# Mutating an antibody Fv against a NucS domain protein

The target is a bacterial endonuclease NucS domain-containing protein.

Target sequence: MSEIKLFEVGTVVKERTSSTVVLEKQLQTMIEQNMETFFGVRFLKSEYMITSGRMDSIGIDENNSPVIFEYKRSSSENVINQGLFYLDWLLDHKADFKLLVIEKFGMEVANQIDWSVPCVICIANDFTRYDVHAVNQMQRNIKLVKYRK

Starting Fv, numbered sequentially along each chain: VH: DVQLQESGPSLVKPSQTLSLTCSVTGDSISSGYWSWIRKFPGNRLEYMGYVADDGETEYNPSLKSRISITRDTSKNQYYLDLNSVTTEDTATYYCANLDLDYWGQGTLVTVSA VL: DIVLTQSPATLSVTPGNSVSLSCRASQSVIVFLHWYQQKSHESPRLLIKAANRLESGIPSRFSGSGSGTDFTLSINSVETEDFGMYFCQQDDSVPFTFGGGTKLEIK

Co-folded model of the target and the binder:
Amino acid sequence: MSEIKLFEVGTVVKERTSSTVVLEKQLQTMIEQNMETFFGVRFLKSEYMITSGRMDSIGIDENNSPVIFEYKRSSSENVINQGLFYLDWLLDHKADFKLLVIEKFGMEVANQIDWSVPCVICIANDFTRYDVHAVNQMQRNIKLVKYRK
Amino acid sequence: DVQLQESGPSLVKPSQTLSLTCSVTGDSISSGYWSWIRKFPGNRLEYMGYVADDGETEYNPSLKSRISITRDTSKNQYYLDLNSVTTEDTATYYCANLDLDYWGQGTLVTVSA
Amino acid sequence: DIVLTQSPATLSVTPGNSVSLSCRASQSVIVFLHWYQQKSHESPRLLIKAANRLESGIPSRFSGSGSGTDFTLSINSVETEDFGMYFCQQDDSVPFTFGGGTKLEIK
């Protein structure tokens, strides 16, 4: 069952006059640099390209389970649906993910990938009540993380 | 992986519009963020602006009265239009993604009479 | 606009020696400072992201340090393939800006 966690990322993006695009980019950079500390996830790849799109960040957690990160720039973007789409792609292309883990962490880690509990972490400034209810109805491991500016 | 390539004229006359095309392969431009950068003689780089995944743009204030960045998602291309050029607009023009980790090869555009 | 001042403008080095290149921002860019290499007739290549993150495929002799306003790119044991231009770039604030560059050349 999916749970909602609210995180305070920090004040590094506070008091900016930058566009929402610049703020999202800064957030992704800071998360990727601190992924293990904040989420217990070892960073694998930024902007992982697939035939049908691009995953914002991917990693593996302390149990060697895949983790997909998706960042929401605007309220109109459905980050949950993006995360679910990429999770399904990853589960259909386990060999591609395994190669990435081999390259970064070696064969021993790659042979211990736990495909039973992959996770999607959606990070945004805010989530609607409908987003929260949708996640609670799903059979996927989805975490919603709110950041404070 | 992601590849970008500039195309367009190498010579433009003063007061005309400089128009360039960037063709993108390996990624859909509708899901990404796409930039134009130029390098002047003397190795000075200038970030010109970007178009976002929703079609919104942000331009360098020094250019905002003259610049337009547009896209055609059906062709997987995005474009630079720079109006009312002068010889000071002579530069090598690059297309790149927003993170500036994928760059085109660059195209030299000379503005002269 | 945030001005990035690179020094020195030109650095002559014998291959095998180590060098450090400086980039100073006119106001804090936190860690949103990036380093690029550009060789003759090539496009810029990202070396270091966010002050100190070495990009994939970049040799480990490259490293970055600093935060706020003062940043350093270090190259241990310079190789002949390392000669060219080096630029810092900030994306903390719009408009994004580049430094004036440092030319690394053979002594």

All structures and binding outcomes here are computed predictions, not measurements.

## VH Tyr33 to Arg and VH Ala52 to Glu

What happens when VH Tyr33 becomes Arg and VH Ala52 becomes Glu? The modelled interaction gets much weaker. Tyr33 rests against target Val21 and Arg73 and hydrogen-bonds to the latter, while Ala52 grazes Val21. The variant has no reliable pose. Charges may suit the nonpolar valine poorly, and Arg73 may repel the new arginine, but neither mutation can be blamed alone.

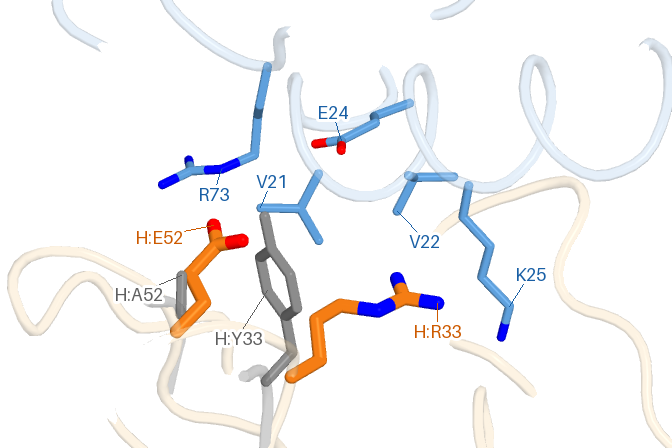
VH Tyr33 to Arg and Ala52 to Glu are overlaid on the earlier pose, with old side chains gray, new ones orange and target residues, including Val21 and Arg73, blue. The close-ups each come from a single predicted structure, whose polar contacts are dashed; a bond that most other predictions lack is treated as absent in the text.

## VL Val31 to Asp and VL Asp92 to Gly

How do VL Val31 to Asp and VL Asp92 to Gly fare together? They come out far behind in the prediction. Asp92 lies against target Arg16, forming a salt bridge, and makes a backbone hydrogen bond with target Gln26. Val31 brushes target Met30 and Gln33. The variant cannot be placed with confidence, perhaps because it gives up the salt bridge, puts a charge beside methionine, or both.

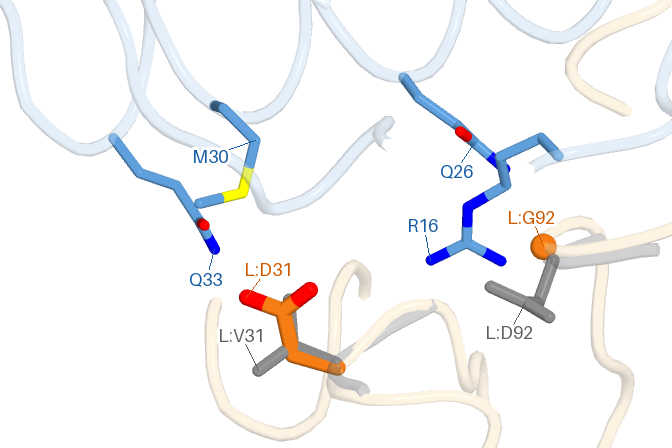
VL Val31 to Asp and Asp92 to Gly are overlaid on the earlier pose with target Arg16, Gln26, Met30 and Gln33.

## VH Tyr33 to His

What does VH Tyr33 to His do? It is predicted to boost binding, and the variant becomes the working design. The smaller ring in CDR-H1 stays against target Val21 but gives up target Arg73. Elsewhere, VH Tyr50 gains packing with target Val22, while VL Ile30 eases off target Val12. Histidine may let the neighboring loop settle more closely on the two adjacent valines.

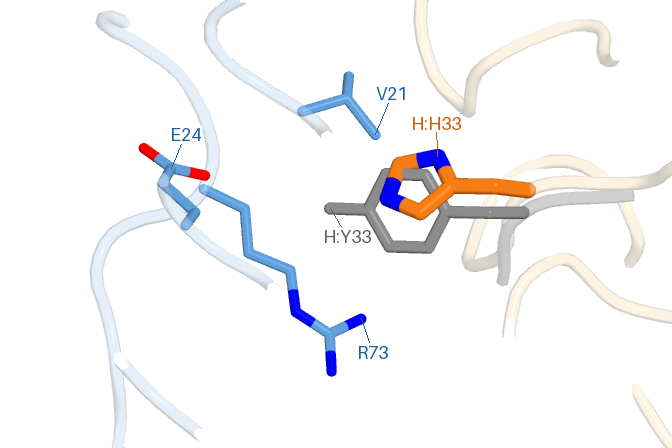
VH Tyr33 to His is shown with target Val21, Glu24 and Arg73.

## VH Asp27 to Glu and VL Ile30 to Thr

What follows from VH Asp27 to Glu with VL Ile30 to Thr? Predicted binding stays about the same, so neither is kept. Glutamate preserves the salt bridge to target Arg54 but loses aspartate's packing with target Met49. Threonine trades a faint touch on target Val12 for one on Lys14. Either acid appears able to serve Arg54.

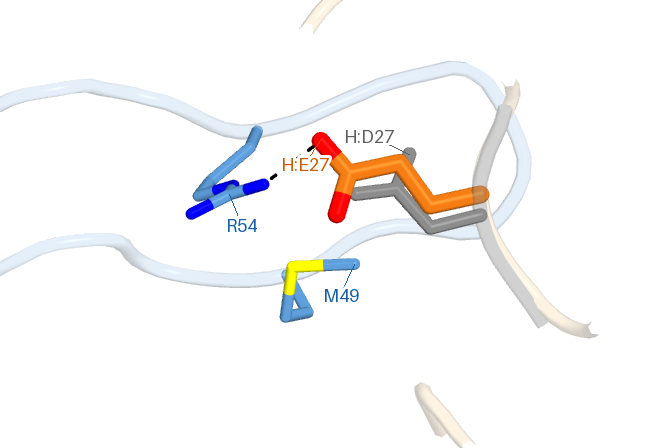
VH Asp27 to Glu is shown with target Met49 and Arg54.

## VH Ser31 to Ile

How does VH Ser31 to Ile compare? It comes out level in the prediction, and serine stays. Serine skims target Arg54 and Arg73, whereas isoleucine skims only Arg54, and VH Val2 loses its packing with target Met49. This charged edge seems to offer a hydrophobic side chain little.

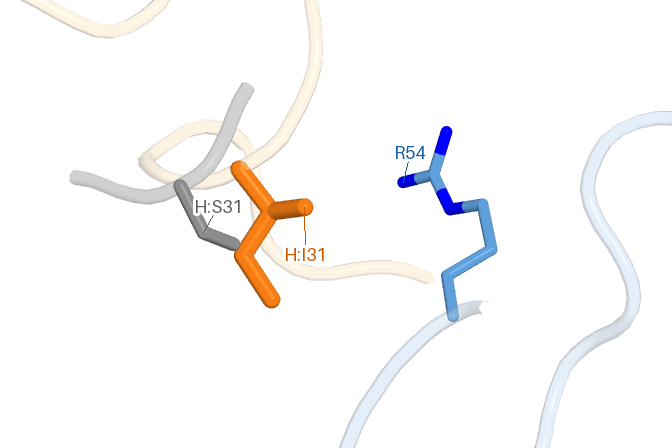
VH Ser31 to Ile appears beside target Arg54.

## VH Asp99 to Gly

What if VH Asp99 becomes Gly? This is predicted to diminish binding sharply. In CDR-H3, Asp99 forms a salt bridge with target Lys25, although it also sits near the like-charged target Glu47. With glycine, no dependable pose emerges. Removing the side chain may leave Lys25 without this support or make the short loop too flexible.

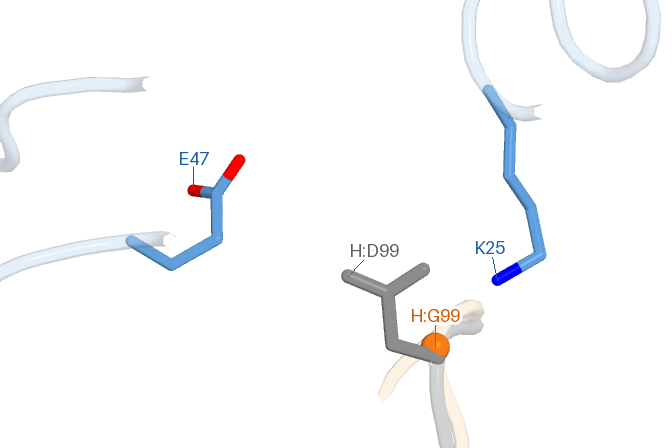
VH Asp99 to Gly is overlaid on the earlier pose with target Lys25 and Glu47.

## VH Asp99 to Glu

And if VH Asp99 becomes Glu? The modelled interaction hardly changes, and aspartate stays. Glutamate keeps the salt bridge and adds packing with target Lys25, still near target Glu47. VH Asp54 gains a salt bridge to target Arg73, but VH Leu98 loses its packing with Lys25 and VL Asp91 its salt bridge there. Gains and losses plausibly cancel.

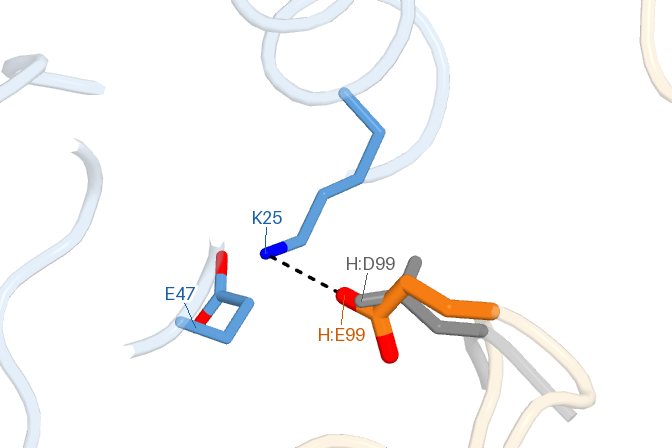
VH Asp99 to Glu is shown with target Lys25 and Glu47.

## VL Val94 to His

Where does VL Val94 to His land? Far behind the working design in the prediction. This CDR-L3 valine lightly touches target Val22, and the histidine variant has no trustworthy pose. A polar, rigid ring probably fits this nonpolar spot poorly.

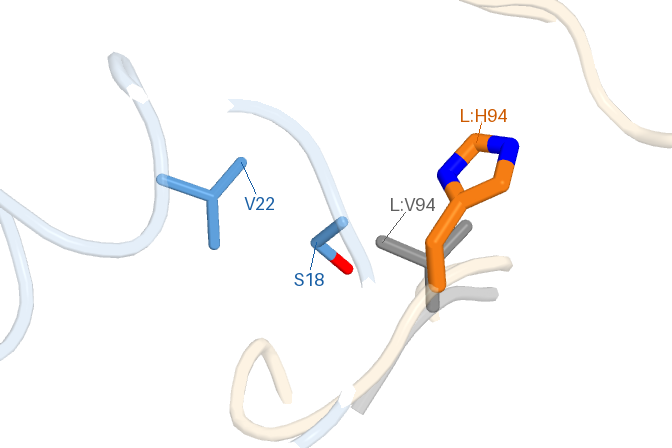
VL Val94 to His appears with target Ser18 and Val22.

## VH Tyr50 to Gln and VL Asp91 to Asn

What comes of VH Tyr50 to Gln with VL Asp91 to Asn? The modelled interaction gets far weaker, leaving the pose uncertain. Tyr50 covers target Val21 and Val22 and hydrogen-bonds to target Ser19. Asp91 rests against target Lys25 in a salt bridge and has a backbone hydrogen bond with target Gln26. Losing the ring, the charge or both could be responsible.

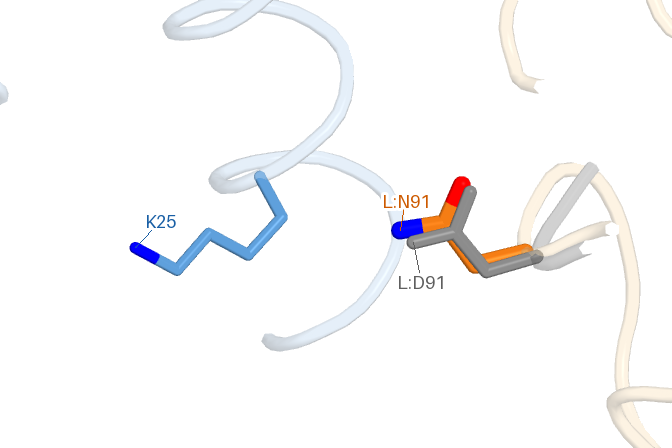
VL Asp91 to Asn is shown beside target Lys25.

## VH Tyr50 to Phe and VL Val94 to Leu

What comes of VH Tyr50 to Phe with VL Val94 to Leu? The pair comes out ahead in the prediction, and both join the working design. Phenylalanine loses the hydrogen bond to target Ser19 but still covers target Val21 and Val22. Leucine sits snugly against Val22, which valine only grazes. VH Asp54 also gains a salt bridge to target Arg73, and VH Glu58 settles against Ser19. Better burial of the valines is a likely reason, though this step isolates neither mutation.

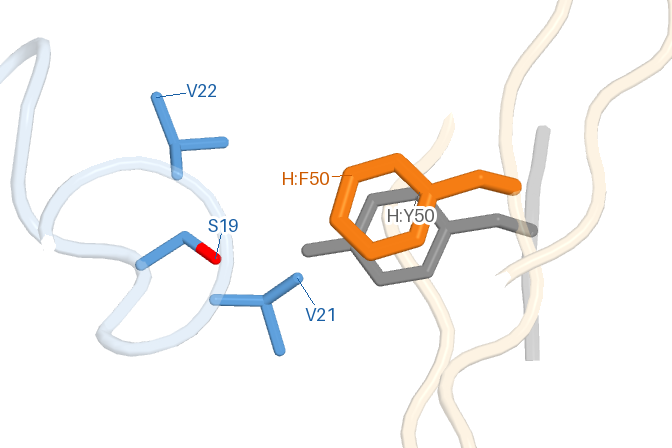
VH Tyr50 to Phe is shown with target Ser19, Val21 and Val22.

## VL Glu55 to Met

What is the effect of VL Glu55 to Met? Predicted binding is essentially unchanged, and glutamate stays. Neither residue makes lasting contact with the target from this CDR-L2 position. A backbone hydrogen bond appears between VH Ser31 and target Arg54, without evident benefit.

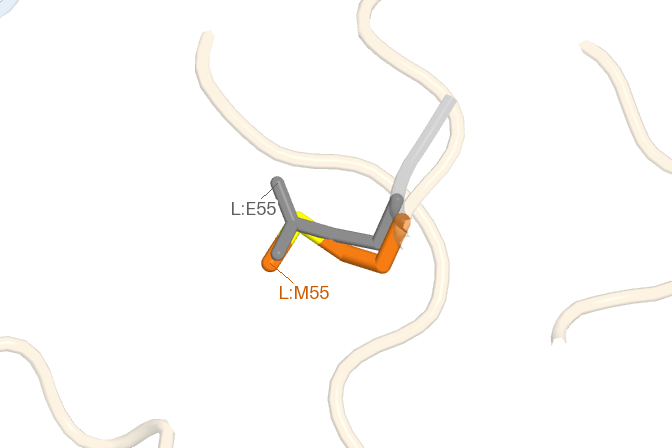
VL Glu55 to Met is shown with no target residue near enough to draw.

## VH Asp99 to Thr

How does VH Asp99 to Thr fare? It roughly ties in the prediction and is not kept. Threonine leans on target Lys25, shedding both the salt bridge and the like-charge pairing with target Glu47. VL Ala50 gains packing with target Gln33, and the VH Ser31 bond appears again. Since Asp, Glu and Thr are tolerated but Gly is not, having a side chain here seems to matter more than having a charge.

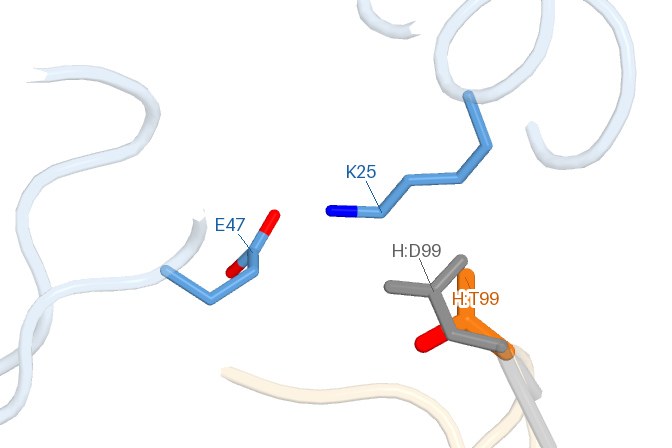
VH Asp99 to Thr appears with target Lys25 and Glu47.

## VL Phe96 to Tyr

What does VL Phe96 to Tyr bring? The modelled interaction holds steady, and phenylalanine stays. With the added hydroxyl, close packing against target Val22 fades to a light touch. Gains elsewhere, including VH Asp99 against target Lys25 and VL Ala50 against target Gln33, may compensate.

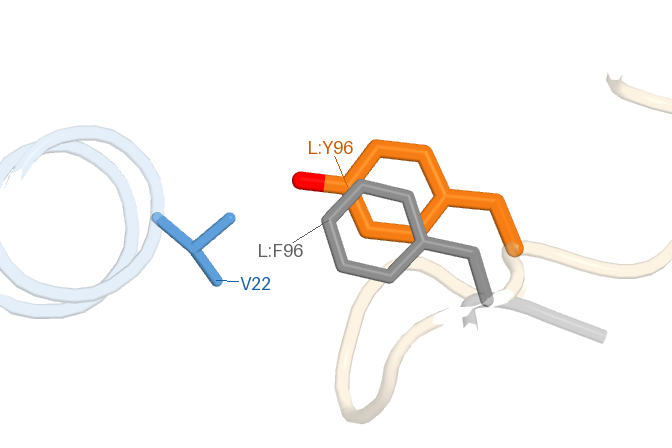
VL Phe96 to Tyr is shown beside target Val22.

## VL Ser93 to Gly

What happens with VL Ser93 to Gly? Expected binding scarcely moves, so serine remains. Serine rests on target Arg16, which glycine hardly reaches, while VL Ala50 gains packing with target Gln33. The serine contact appears dispensable.

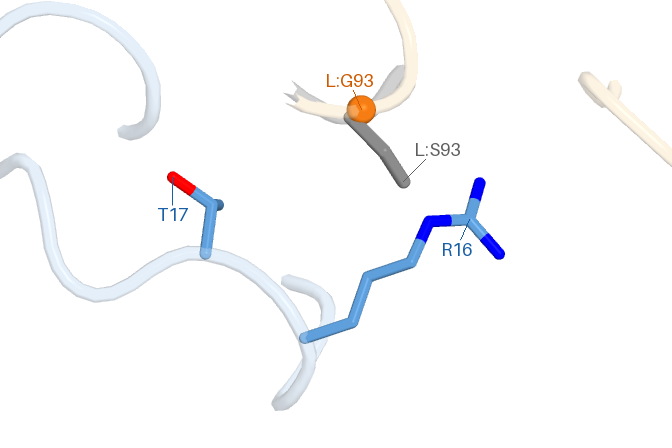
VL Ser93 to Gly appears with target Arg16 and Thr17.

## VH Glu56 to Thr

Where does VH Glu56 to Thr land? About even in the prediction, leaving the working design as it is. Glutamate only skims target Thr20, and threonine makes no consistent contact, so this CDR-H2 position seems peripheral.

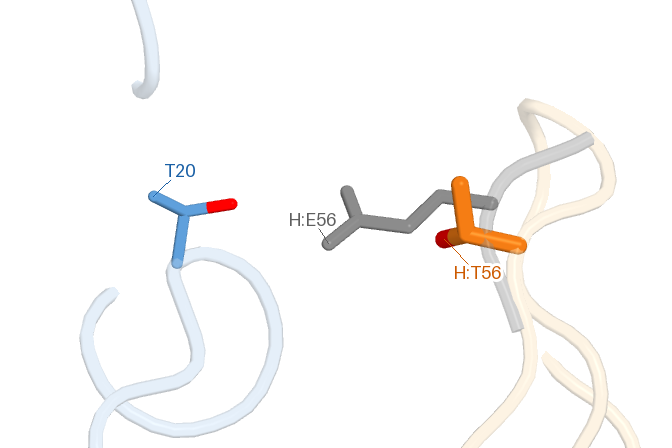
VH Glu56 to Thr is shown with target Thr20.

## VL Val31 to Ile

What if VL Val31 becomes Ile? The modelled interaction gets stronger, and the mutation is kept. Valine only brushes target Met30 and Gln33 from CDR-L1, whereas isoleucine nestles against both, and VL Ala50 also closes on Gln33. The extra carbon probably fills a small gap along the target helix.

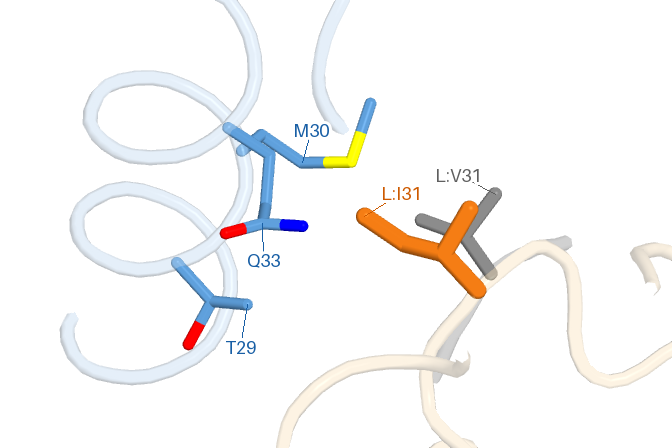
VL Val31 to Ile is shown with target Thr29, Met30 and Gln33.

## The resulting design and what the target wants

The best design carries VH Tyr33 to His, VH Tyr50 to Phe, VL Val31 to Ile and VL Val94 to Leu. It comes out far ahead of the start in the prediction, with moderate confidence in its interface.

Final sequence: VH: DVQLQESGPSLVKPSQTLSLTCSVTGDSISSGHWSWIRKFPGNRLEYMGFVADDGETEYNPSLKSRISITRDTSKNQYYLDLNSVTTEDTATYYCANLDLDYWGQGTLVTVSA VL: DIVLTQSPATLSVTPGNSVSLSCRASQSVIIFLHWYQQKSHESPRLLIKAANRLESGIPSRFSGSGSGTDFTLSINSVETEDFGMYFCQQDDSLPFTFGGGTKLEIK

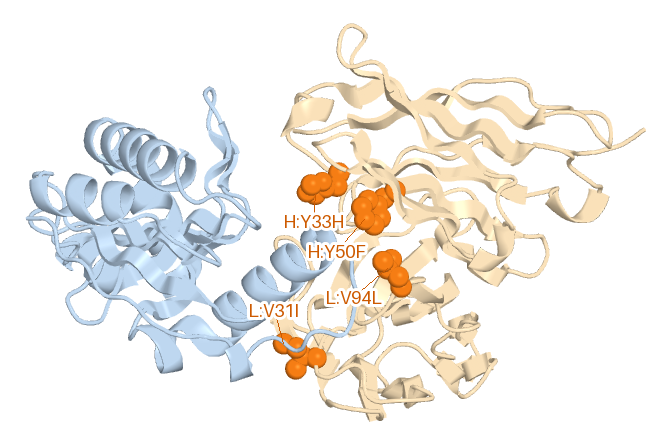
The whole complex shows the target in pale blue, the binder in pale orange and the mutated side chains as orange spheres.

The predictions favor close, largely nonpolar cover for target Val21 and Val22: a compact ring at VH 33, aromatic rings at VH 50 and VL 96, and an aliphatic side chain at VL 94. Farther along, they favor isoleucine at VL 31 against target Met30 and Gln33, next to VL Phe32 on target Gln26, Thr29 and Met30.

Around this core, the favored model pairs opposite charges. VH Asp27 meets target Arg54, VH Asp53 and Asp54 meet target Arg73, VL Asp92 meets target Arg16, and VL Arg53 meets target Glu32. VH 99 needs a side chain that reaches target Lys25, whether an acid or threonine.

The predictions disfavor glycine at VH 99 and histidine at VL 94. Less certainly, because these mutations come in pairs, they warn against new charges beside target Val21 or Met30 and against losing the VH 50 ring or the acids at VL 91 and 92. The mutations tried at outlying positions, such as VH 31, VH 56 and VL 55, leave predicted binding about where it is.